# Mutating a nanobody against a DUF5655 domain-containing protein

The target is a DUF5655 domain-containing protein from Eubacteriales: MDVLRFFDRRPRELELYQAFAAKVLAARPDTHIRVLKSQITLENRHGFAFVSLPRRKVGEPSVVVSIGLPYRISSPRIWMAVEPYPNRWTHHLLLSDETQLDAELMGWITEAAAFAAAK

The starting nanobody, numbered sequentially rather than by an antibody scheme, is: QVQLQESGGGLVQPGGSLRLSCAASGSSISTYIMGWYRQPPGKQREWVATIRPDGSTNYADSVKGRFAISRDNAKNTVYLQMNDLKPEDTAVYYCNAVWGADDSWGQGTQVTVSS

Computed backbone of the complex, before any changes:
Amino acid sequence: MDVLRFFDRRPRELELYQAFAAKVLAARPDTHIRVLKSQITLENRHGFAFVSLPRRKVGEPSVVVSIGLPYRISSPRIWMAVEPYPNRWTHHLLLSDETQLDAELMGWITEAAAFAAAK
Amino acid sequence: QVQLQESGGGLVQPGGSLRLSCAASGSSISTYIMGWYRQPPGKQREWVATIRPDGSTNYADSVKGRFAISRDNAKNTVYLQMNDLKPEDTAVYYCNAVWGADDSWGQGTQVTVSS
């Protein structure tokens, strides 16, 4: 499975993913990317960030970025969150524009990478 | 994406037992963190138990020693064995499945503990 097939007929979502992945790789060049049927994983020793397509109608072309942290992010940018067991939060964010790839998001990515590596 | 359907709820007397099932379809659950949550009447949803892909488990203090979560990957099903049930265990019980971007919930099954 490759990235082009994952985003078949979804050119805007592909652009958003590529911008996100480029920014993560620039900061973390040892990141391994794996394209699966329903999500793309960004990994160090473990998956630290995941990209998928929204399951619900969201009004504009978007991708979902998902990250695991030991705490709940308090931000309106968090579209959905779940704590599958104590001190383990999965966060889902919508990415609809490249300006959203800002220092705040990249800071969360840095924390998620550290959390995944410590496992 | 995985789809989840709970079953096995019902009315039971204090001290009794029930076994809940969560049948999954659309994907294998073998890589998923599977969990049970509950929503008591008039209260917010609360975490009950989790089982990870490696089989390790966690429990809320209120159910530890009374409830047991298990998984059968061949049947694509997760179970919650509930023993020594108490009136405060009355709730709608929800199954949850998490793997990377997938964060899926069932529709719930009612458990009522009353004499």

Every structure and outcome here is a computer prediction, not a laboratory measurement.

## Asn58 to Lys, Gly100 to Ala and Asp102 to Thr

This mutant changes the binder's Asn58 in CDR2 and Gly100 and Asp102 in CDR3. The starting design, our incumbent, has no reliable pose, so their contacts are unknown. The mutant is predicted to bind more loosely. It also lacks a reliable pose, and no single mutation can be blamed.

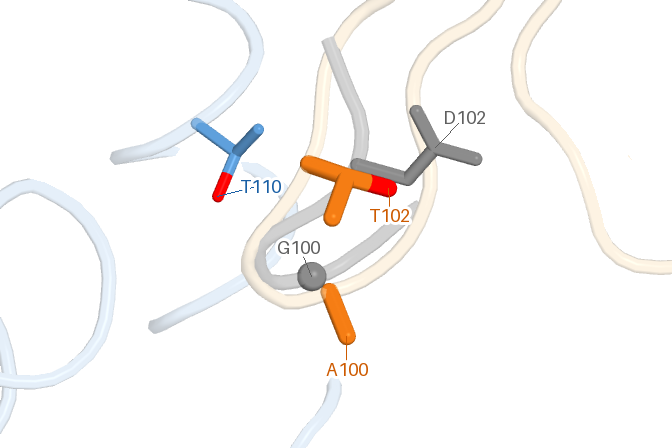
Gly100 to Ala and Asp102 to Thr near target Thr110, with the old binder overlaid on the new pose, old side chains gray, new ones orange and target residues blue. The close-ups each come from a single predicted structure, whose polar contacts are dashed; the text counts only contacts that most of the models share.

## Trp99 to Ile

A branched aliphatic side chain replaces the large indole of CDR3's Trp99, whose contacts are likewise unknown. In the model, this mutant engages the target less strongly than the incumbent. Its placement remains uncertain, so no contact explains the loss.

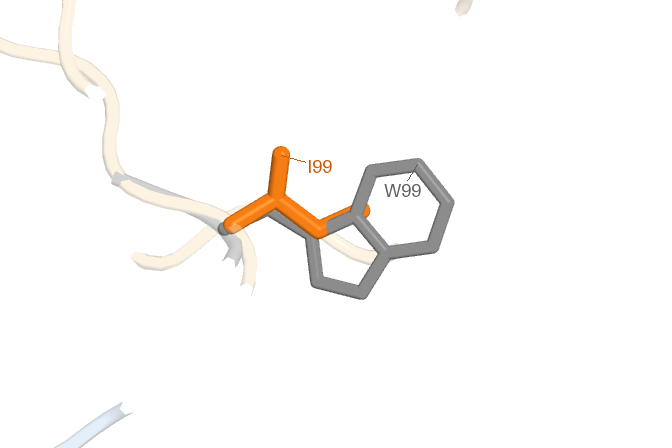
Trp99 to Ile, with the old binder overlaid on the new pose and no target residue near enough to draw.

## Arg52 to Leu, Ser56 to Arg and Asn58 to Asp

All three mutations lie in CDR2, where the incumbent has no dependable contacts. Predicted binding is far better, and this mutant becomes the incumbent.

A credible pose appears. Leu52 rests against target Tyr85, and Asp58 against target Tyr85 and Pro86. Arg56 sits near target Arg88, a potentially repulsive pairing. Covering the tyrosine and proline rings plausibly helps, but the three mutations share the credit.

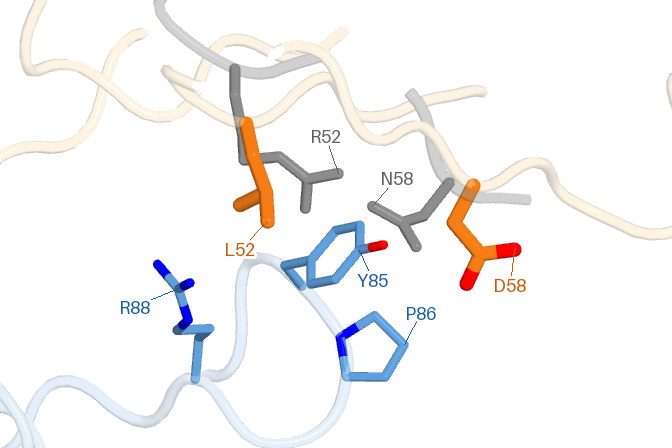
Asn58 to Asp and Arg52 to Leu beside target Tyr85, Pro86 and Arg88.

## Thr57 to Ser

Thr57 in CDR2 grazes target Tyr85, and serine removes its methyl group while keeping the hydroxyl. The mutant should bind more avidly, by the prediction, and becomes the incumbent. Ser57 makes the same faint contact, which leaves the gain unexplained.

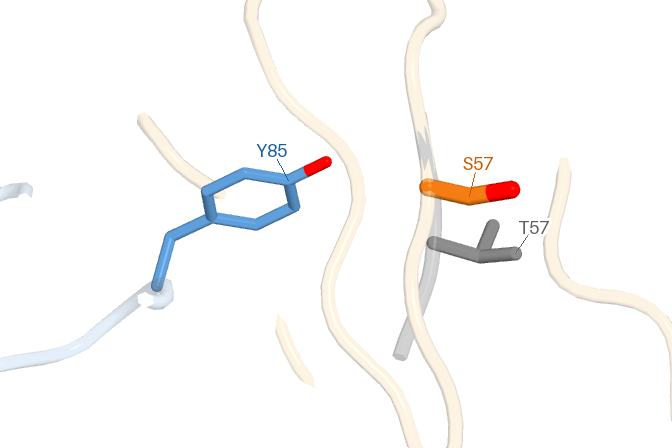
Thr57 to Ser beside target Tyr85.

## Asp103 to Phe

Asp103 in CDR3 lightly touches target Arg55 and Val82. With phenylalanine here, the binder is predicted to hold the target far more loosely. No reliable pose remains. The ring may be too bulky, or the negative charge near target Arg55 may be missed.

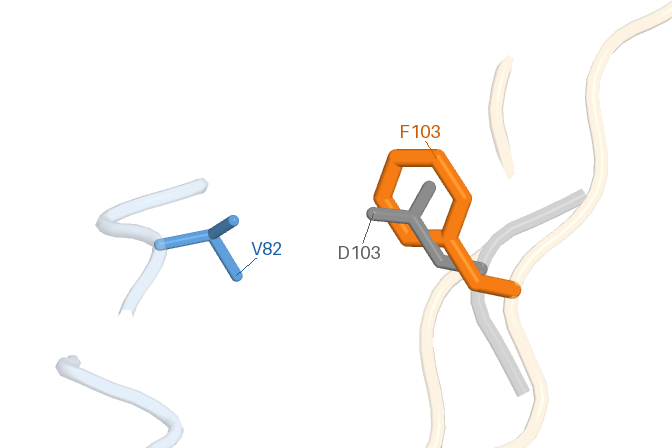
Asp103 to Phe, overlaid on the incumbent's pose, near target Val82.

## Ala101 to Lys

The backbone of Ala101 in CDR3 hydrogen-bonds to target Gln39. The lysine mutant engages the target much less strongly in the model and has no settled pose. Lysine has the same backbone groups, so its long, charged side chain probably prevents the loop from seating.

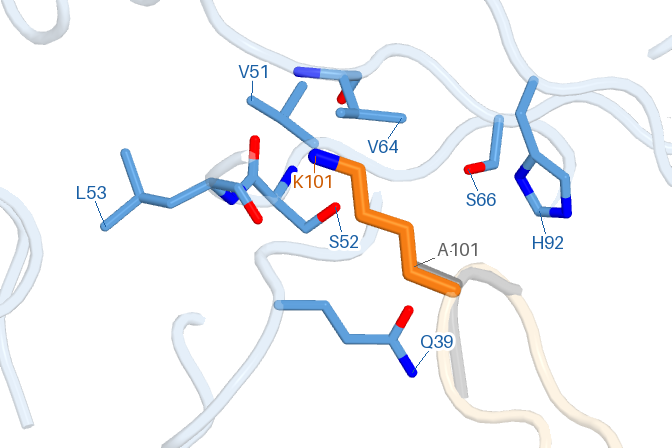
Ala101 to Lys, overlaid on the incumbent's pose, among target residues including Gln39, Ser52 and His92.

## Asp102 to Gly

Asp102 in CDR3 brushes target Gln39 and Arg55. Computed binding with glycine is far worse than the incumbent's, and the pose becomes uncertain. Even at light contact, a carboxylate may attract the target's arginine or help shape the binder's loop.

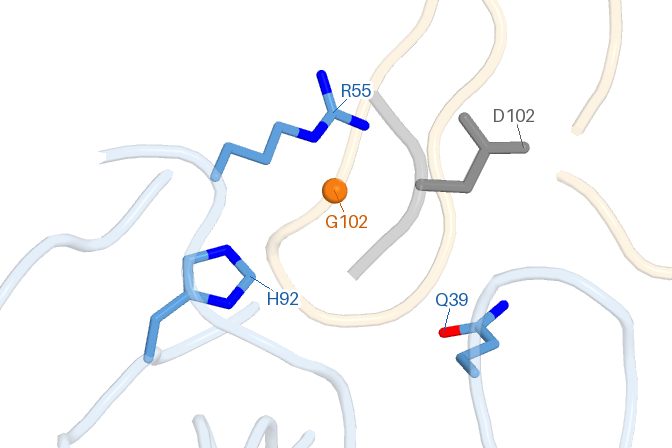
Asp102 to Gly, overlaid on the incumbent's pose, near target Gln39, Arg55 and His92.

## Trp99 to Leu

In the incumbent, Trp99 lies against target Leu36, Thr41 and Phe50, and its backbone hydrogen-bonds to target Gln39. The leucine mutant is expected to bind far less avidly. It has no trustworthy pose. Together with the earlier isoleucine, this suggests that a smaller hydrophobic side chain cannot cover the patch as the broad indole does.

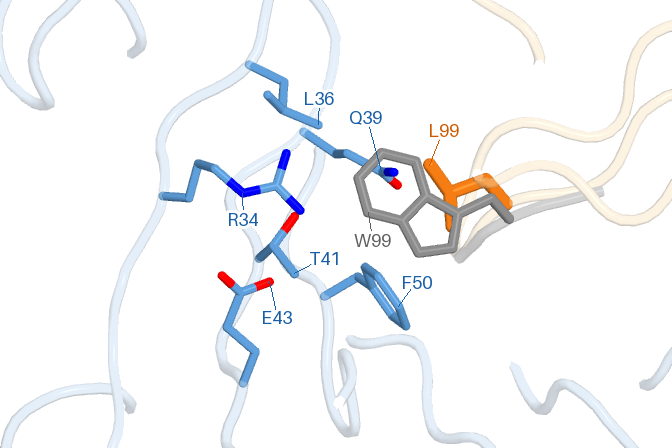
Trp99 to Leu by target Leu36, Gln39, Thr41 and Phe50.

## Thr50 to Arg, Asp102 to Asn and Asp103 to Gly

Thr50 in CDR2 hydrogen-bonds to the backbone of target Pro84 and leans on target Tyr85, while both CDR3 aspartates skim target Arg55. The triple mutant is predicted to bind much more loosely and cannot be placed reliably. Crowding at position 50 and the loss of two negative charges are both possible causes.

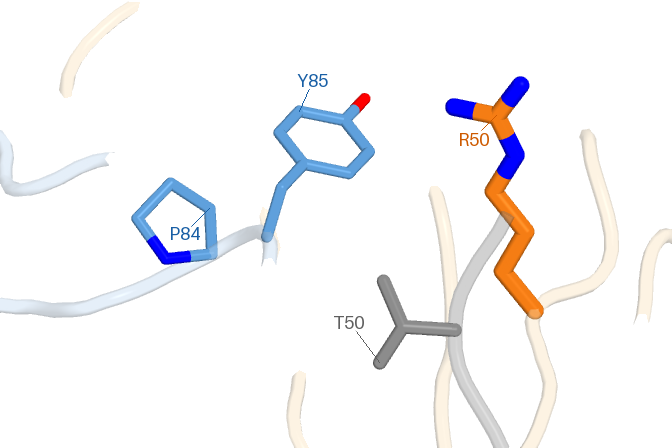
Thr50 to Arg beside target Pro84 and Tyr85.

## Gly100 to Lys

Gly100 in CDR3 lies just within reach of target Gln39, Phe50, Ser66, Thr90 and His92. The lysine mutant engages the target far less strongly in the prediction, with no dependable pose. Many faint contacts around a glycine can signal a tight space, where a long side chain would displace the loop.

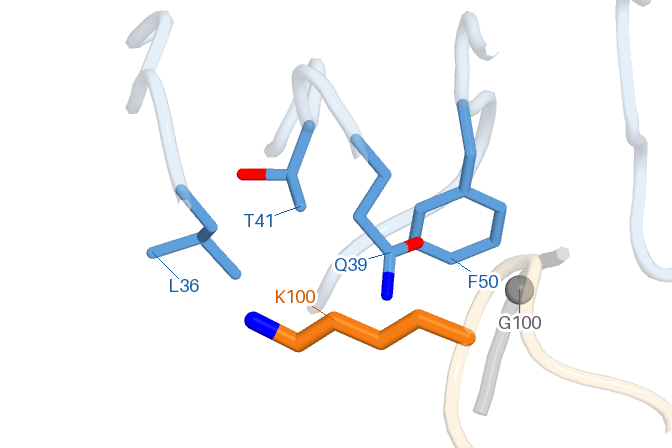
Gly100 to Lys near target Leu36, Gln39, Thr41 and Phe50.

## Gly100 to Ser

Serine puts a small polar side chain among the same five target neighbors. Modelled binding is far worse than the incumbent's, and the pose is again uncertain. Even this addition may crowd the site, or the loop may need backbone angles that favor glycine.

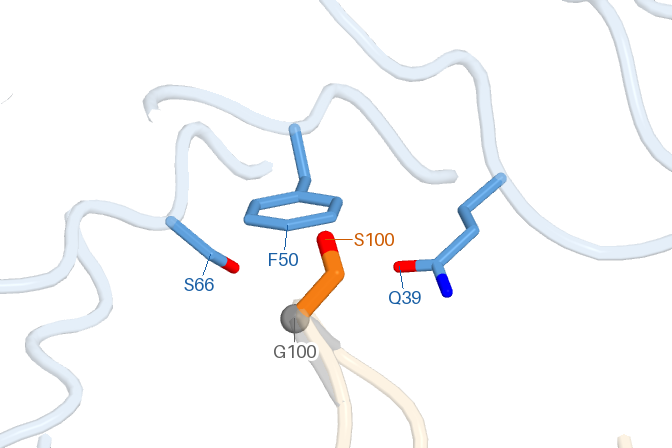
Gly100 to Ser, overlaid on the incumbent's pose, near target Gln39, Phe50 and Ser66.

## Asp102 to Leu

Leucine keeps aspartate's branched shape but offers only hydrocarbon to target Gln39 and Arg55, the residues Asp102 brushes. This mutant is expected to bind far less avidly. No convincing pose emerges. Every replacement tried here removes the charge, which hints that the carboxylate matters.

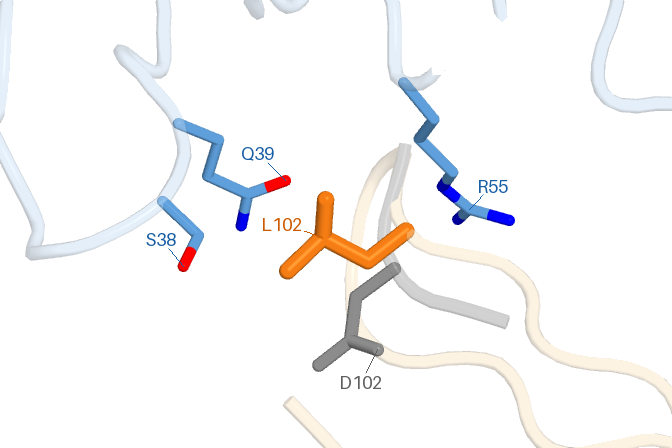
Asp102 to Leu near target Ser38, Gln39 and Arg55.

## Val98 to Tyr

Val98 in CDR3 makes a compact nonpolar contact with target Pro84. With tyrosine, predicted binding is far looser and the binder has no reliable placement. Aromatic rings often pair well with proline, but this one probably needs more room than valine leaves.

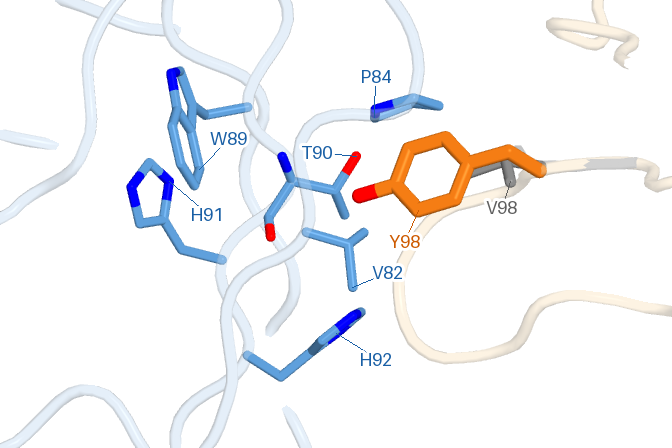
Val98 to Tyr, overlaid on the incumbent's pose, among target residues including Val82, Pro84 and His92.

## Ala101 to Ile

Isoleucine adds uncharged bulk where Ala101's backbone bonds to target Gln39. The mutant engages the target much less strongly in the model, and its pose is unresolved. Since lysine fares similarly, size is a likelier cause than charge.

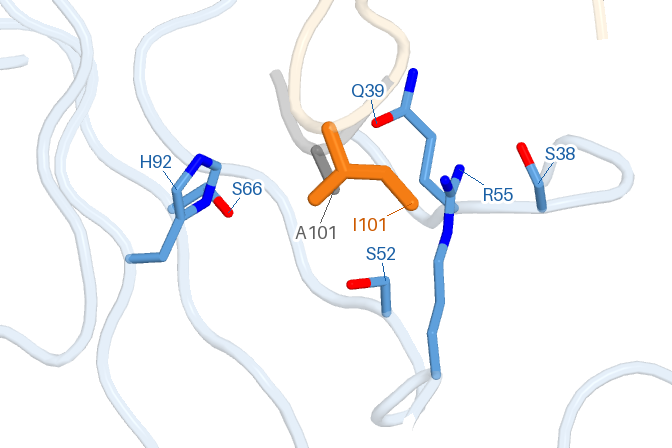
Ala101 to Ile among target residues including Gln39, Arg55 and His92.

## Gly100 to Glu

An acidic side chain enters where Gly100 grazes target Gln39, Phe50 and their neighbors. Predicted binding is far worse than the incumbent's.

Yet the mutant keeps a pose. Glu100 hydrogen-bonds to target Gln39 and Thr41 and lies against target Phe50. Binder Trp99 and Ala101 gain packing on target Gln39, and Asp102 forms a salt bridge with target Arg55. In CDR2, however, Leu52 and Arg56 part from target Arg88, and Asp58 from target Tyr85. Accommodating a side chain seems to shift the binder, so local gains cost contacts elsewhere.

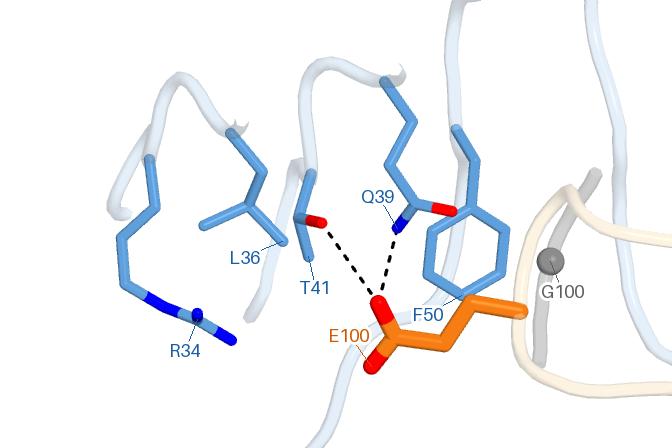
Gly100 to Glu by target Gln39, Thr41 and Phe50.

## Leu52 to Arg

This mutation restores the starting residue in CDR2, where Leu52 nestles against target Tyr85 and Arg88. The mutant is expected to bind less avidly than the incumbent.

Arg52 still meets target Tyr85 but no longer packs against target Arg88. Binder Ile33 and Trp47 gain contacts with target Tyr85 and Pro86 respectively, while Val98 leaves target Pro84 and Arg56 parts from target Arg88. Neutral leucine probably suits a spot beside the target's positive charge better.

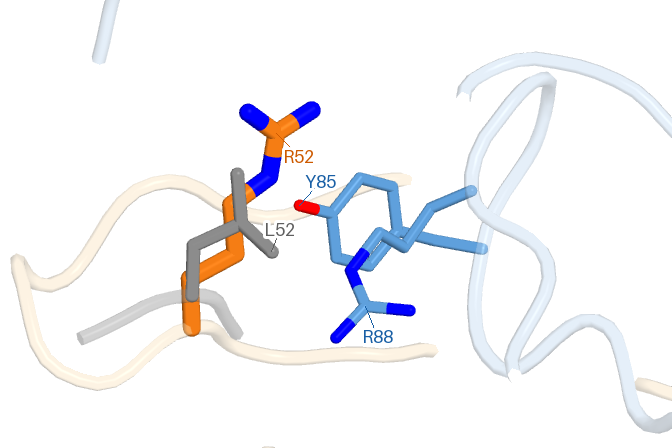
Leu52 to Arg beside target Tyr85 and Arg88.

## Thr50 to Leu

Thr50 bonds to the backbone of target Pro84 and touches target Tyr85. The leucine mutant is predicted to bind far more loosely, without a credible pose. Leucine is larger and cannot form a side-chain hydrogen bond, and either difference could be responsible.

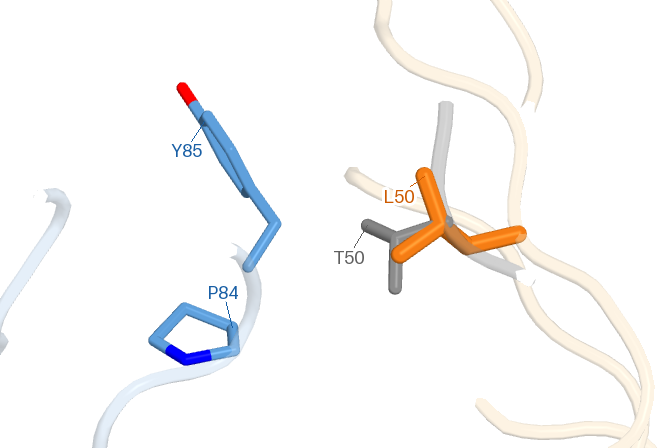
Thr50 to Leu beside target Pro84 and Tyr85.

## Gly100 to Asn

Asparagine brings a neutral amide to Gly100's spot near target Gln39 and Phe50. In the model, the mutant engages the target far less strongly than the incumbent.

Asn100 hydrogen-bonds to target Gln39 and packs against it and target Phe50. Binder Trp99 and Ala101 also press on target Gln39, and Asp103 on target Val82. But the same CDR2 contacts disappear as with glutamate, suggesting that side chains here disturb the fit whatever their charge.

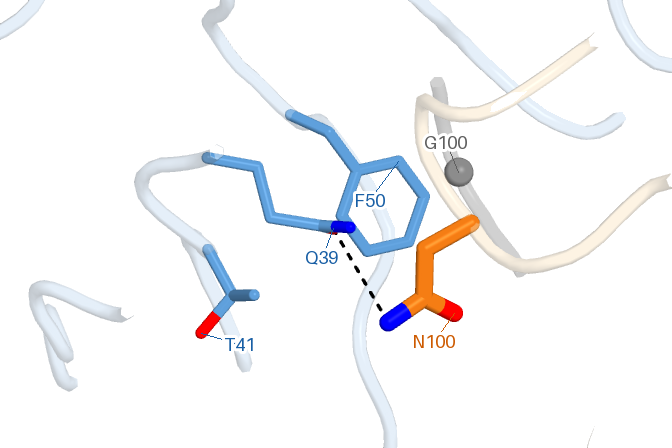
Gly100 to Asn by target Gln39, Thr41 and Phe50.

## Thr50 to Ser

Serine trims a methyl group from Thr50, the partner of target Pro84 and Tyr85. Computed binding is far better, and this mutant becomes the incumbent.

Ser50 keeps both the hydrogen bond and the packing. Binder Ile33 in CDR1 now reaches target Tyr85, framework Trp47 meets target Pro86, and the Ser57 backbone hydrogen-bonds to target Tyr85. The smaller side chain probably lets the target's loop settle closer.

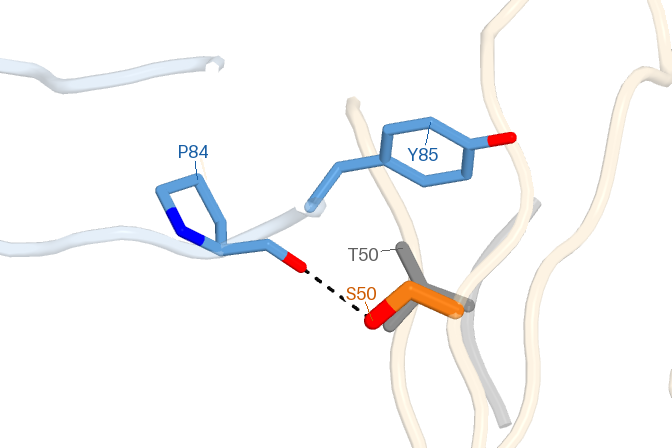
Thr50 to Ser beside target Pro84 and Tyr85.

## What this target wants from a binder

The best design carries Thr50 to Ser, Arg52 to Leu, Ser56 to Arg, Thr57 to Ser and Asn58 to Asp. It has a confidently modelled interface and is predicted to bind far better than the start: QVQLQESGGGLVQPGGSLRLSCAASGSSISTYIMGWYRQPPGKQREWVASILPDGRSDYADSVKGRFAISRDNAKNTVYLQMNDLKPEDTAVYYCNAVWGADDSWGQGTQVTVSS

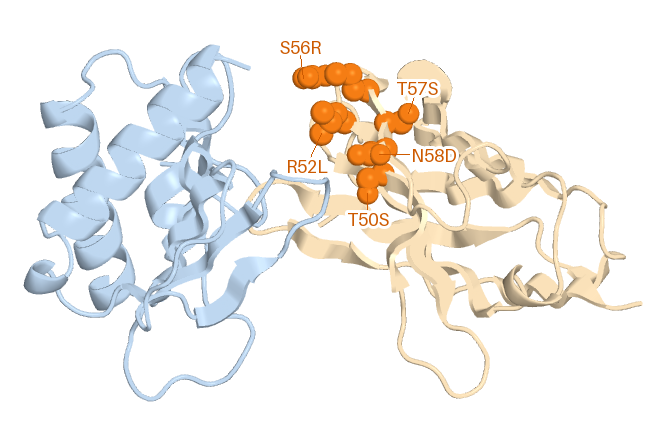
The final complex, with the target pale blue, the binder pale orange and the mutated side chains as orange spheres.

The predictions favor a close fit around the target loop bearing Pro84, Tyr85, Pro86 and Arg88. On the binder, that means a small hydroxyl at 50, leucine rather than arginine at 52, serine at 57 and compact valine at 98, supported by Ile33, Trp47 and Asp58. Arg56 and Asp58 are never tested alone, so their individual value is unknown.

In CDR3, the predictions favor tryptophan at 99 against target Leu36, Thr41 and Phe50, followed by glycine at 100 and alanine at 101. The backbones of 99 and 101 bond to target Gln39. Aspartates at 102 and 103 appear worth keeping, and framework Gln1 adds a hydrogen bond to target Arg55.

The models argue against added bulk at binder positions 50, 98, 100 and 101, a smaller side chain at 99, and new CDR3 contacts that come at the expense of CDR2's hold on the target.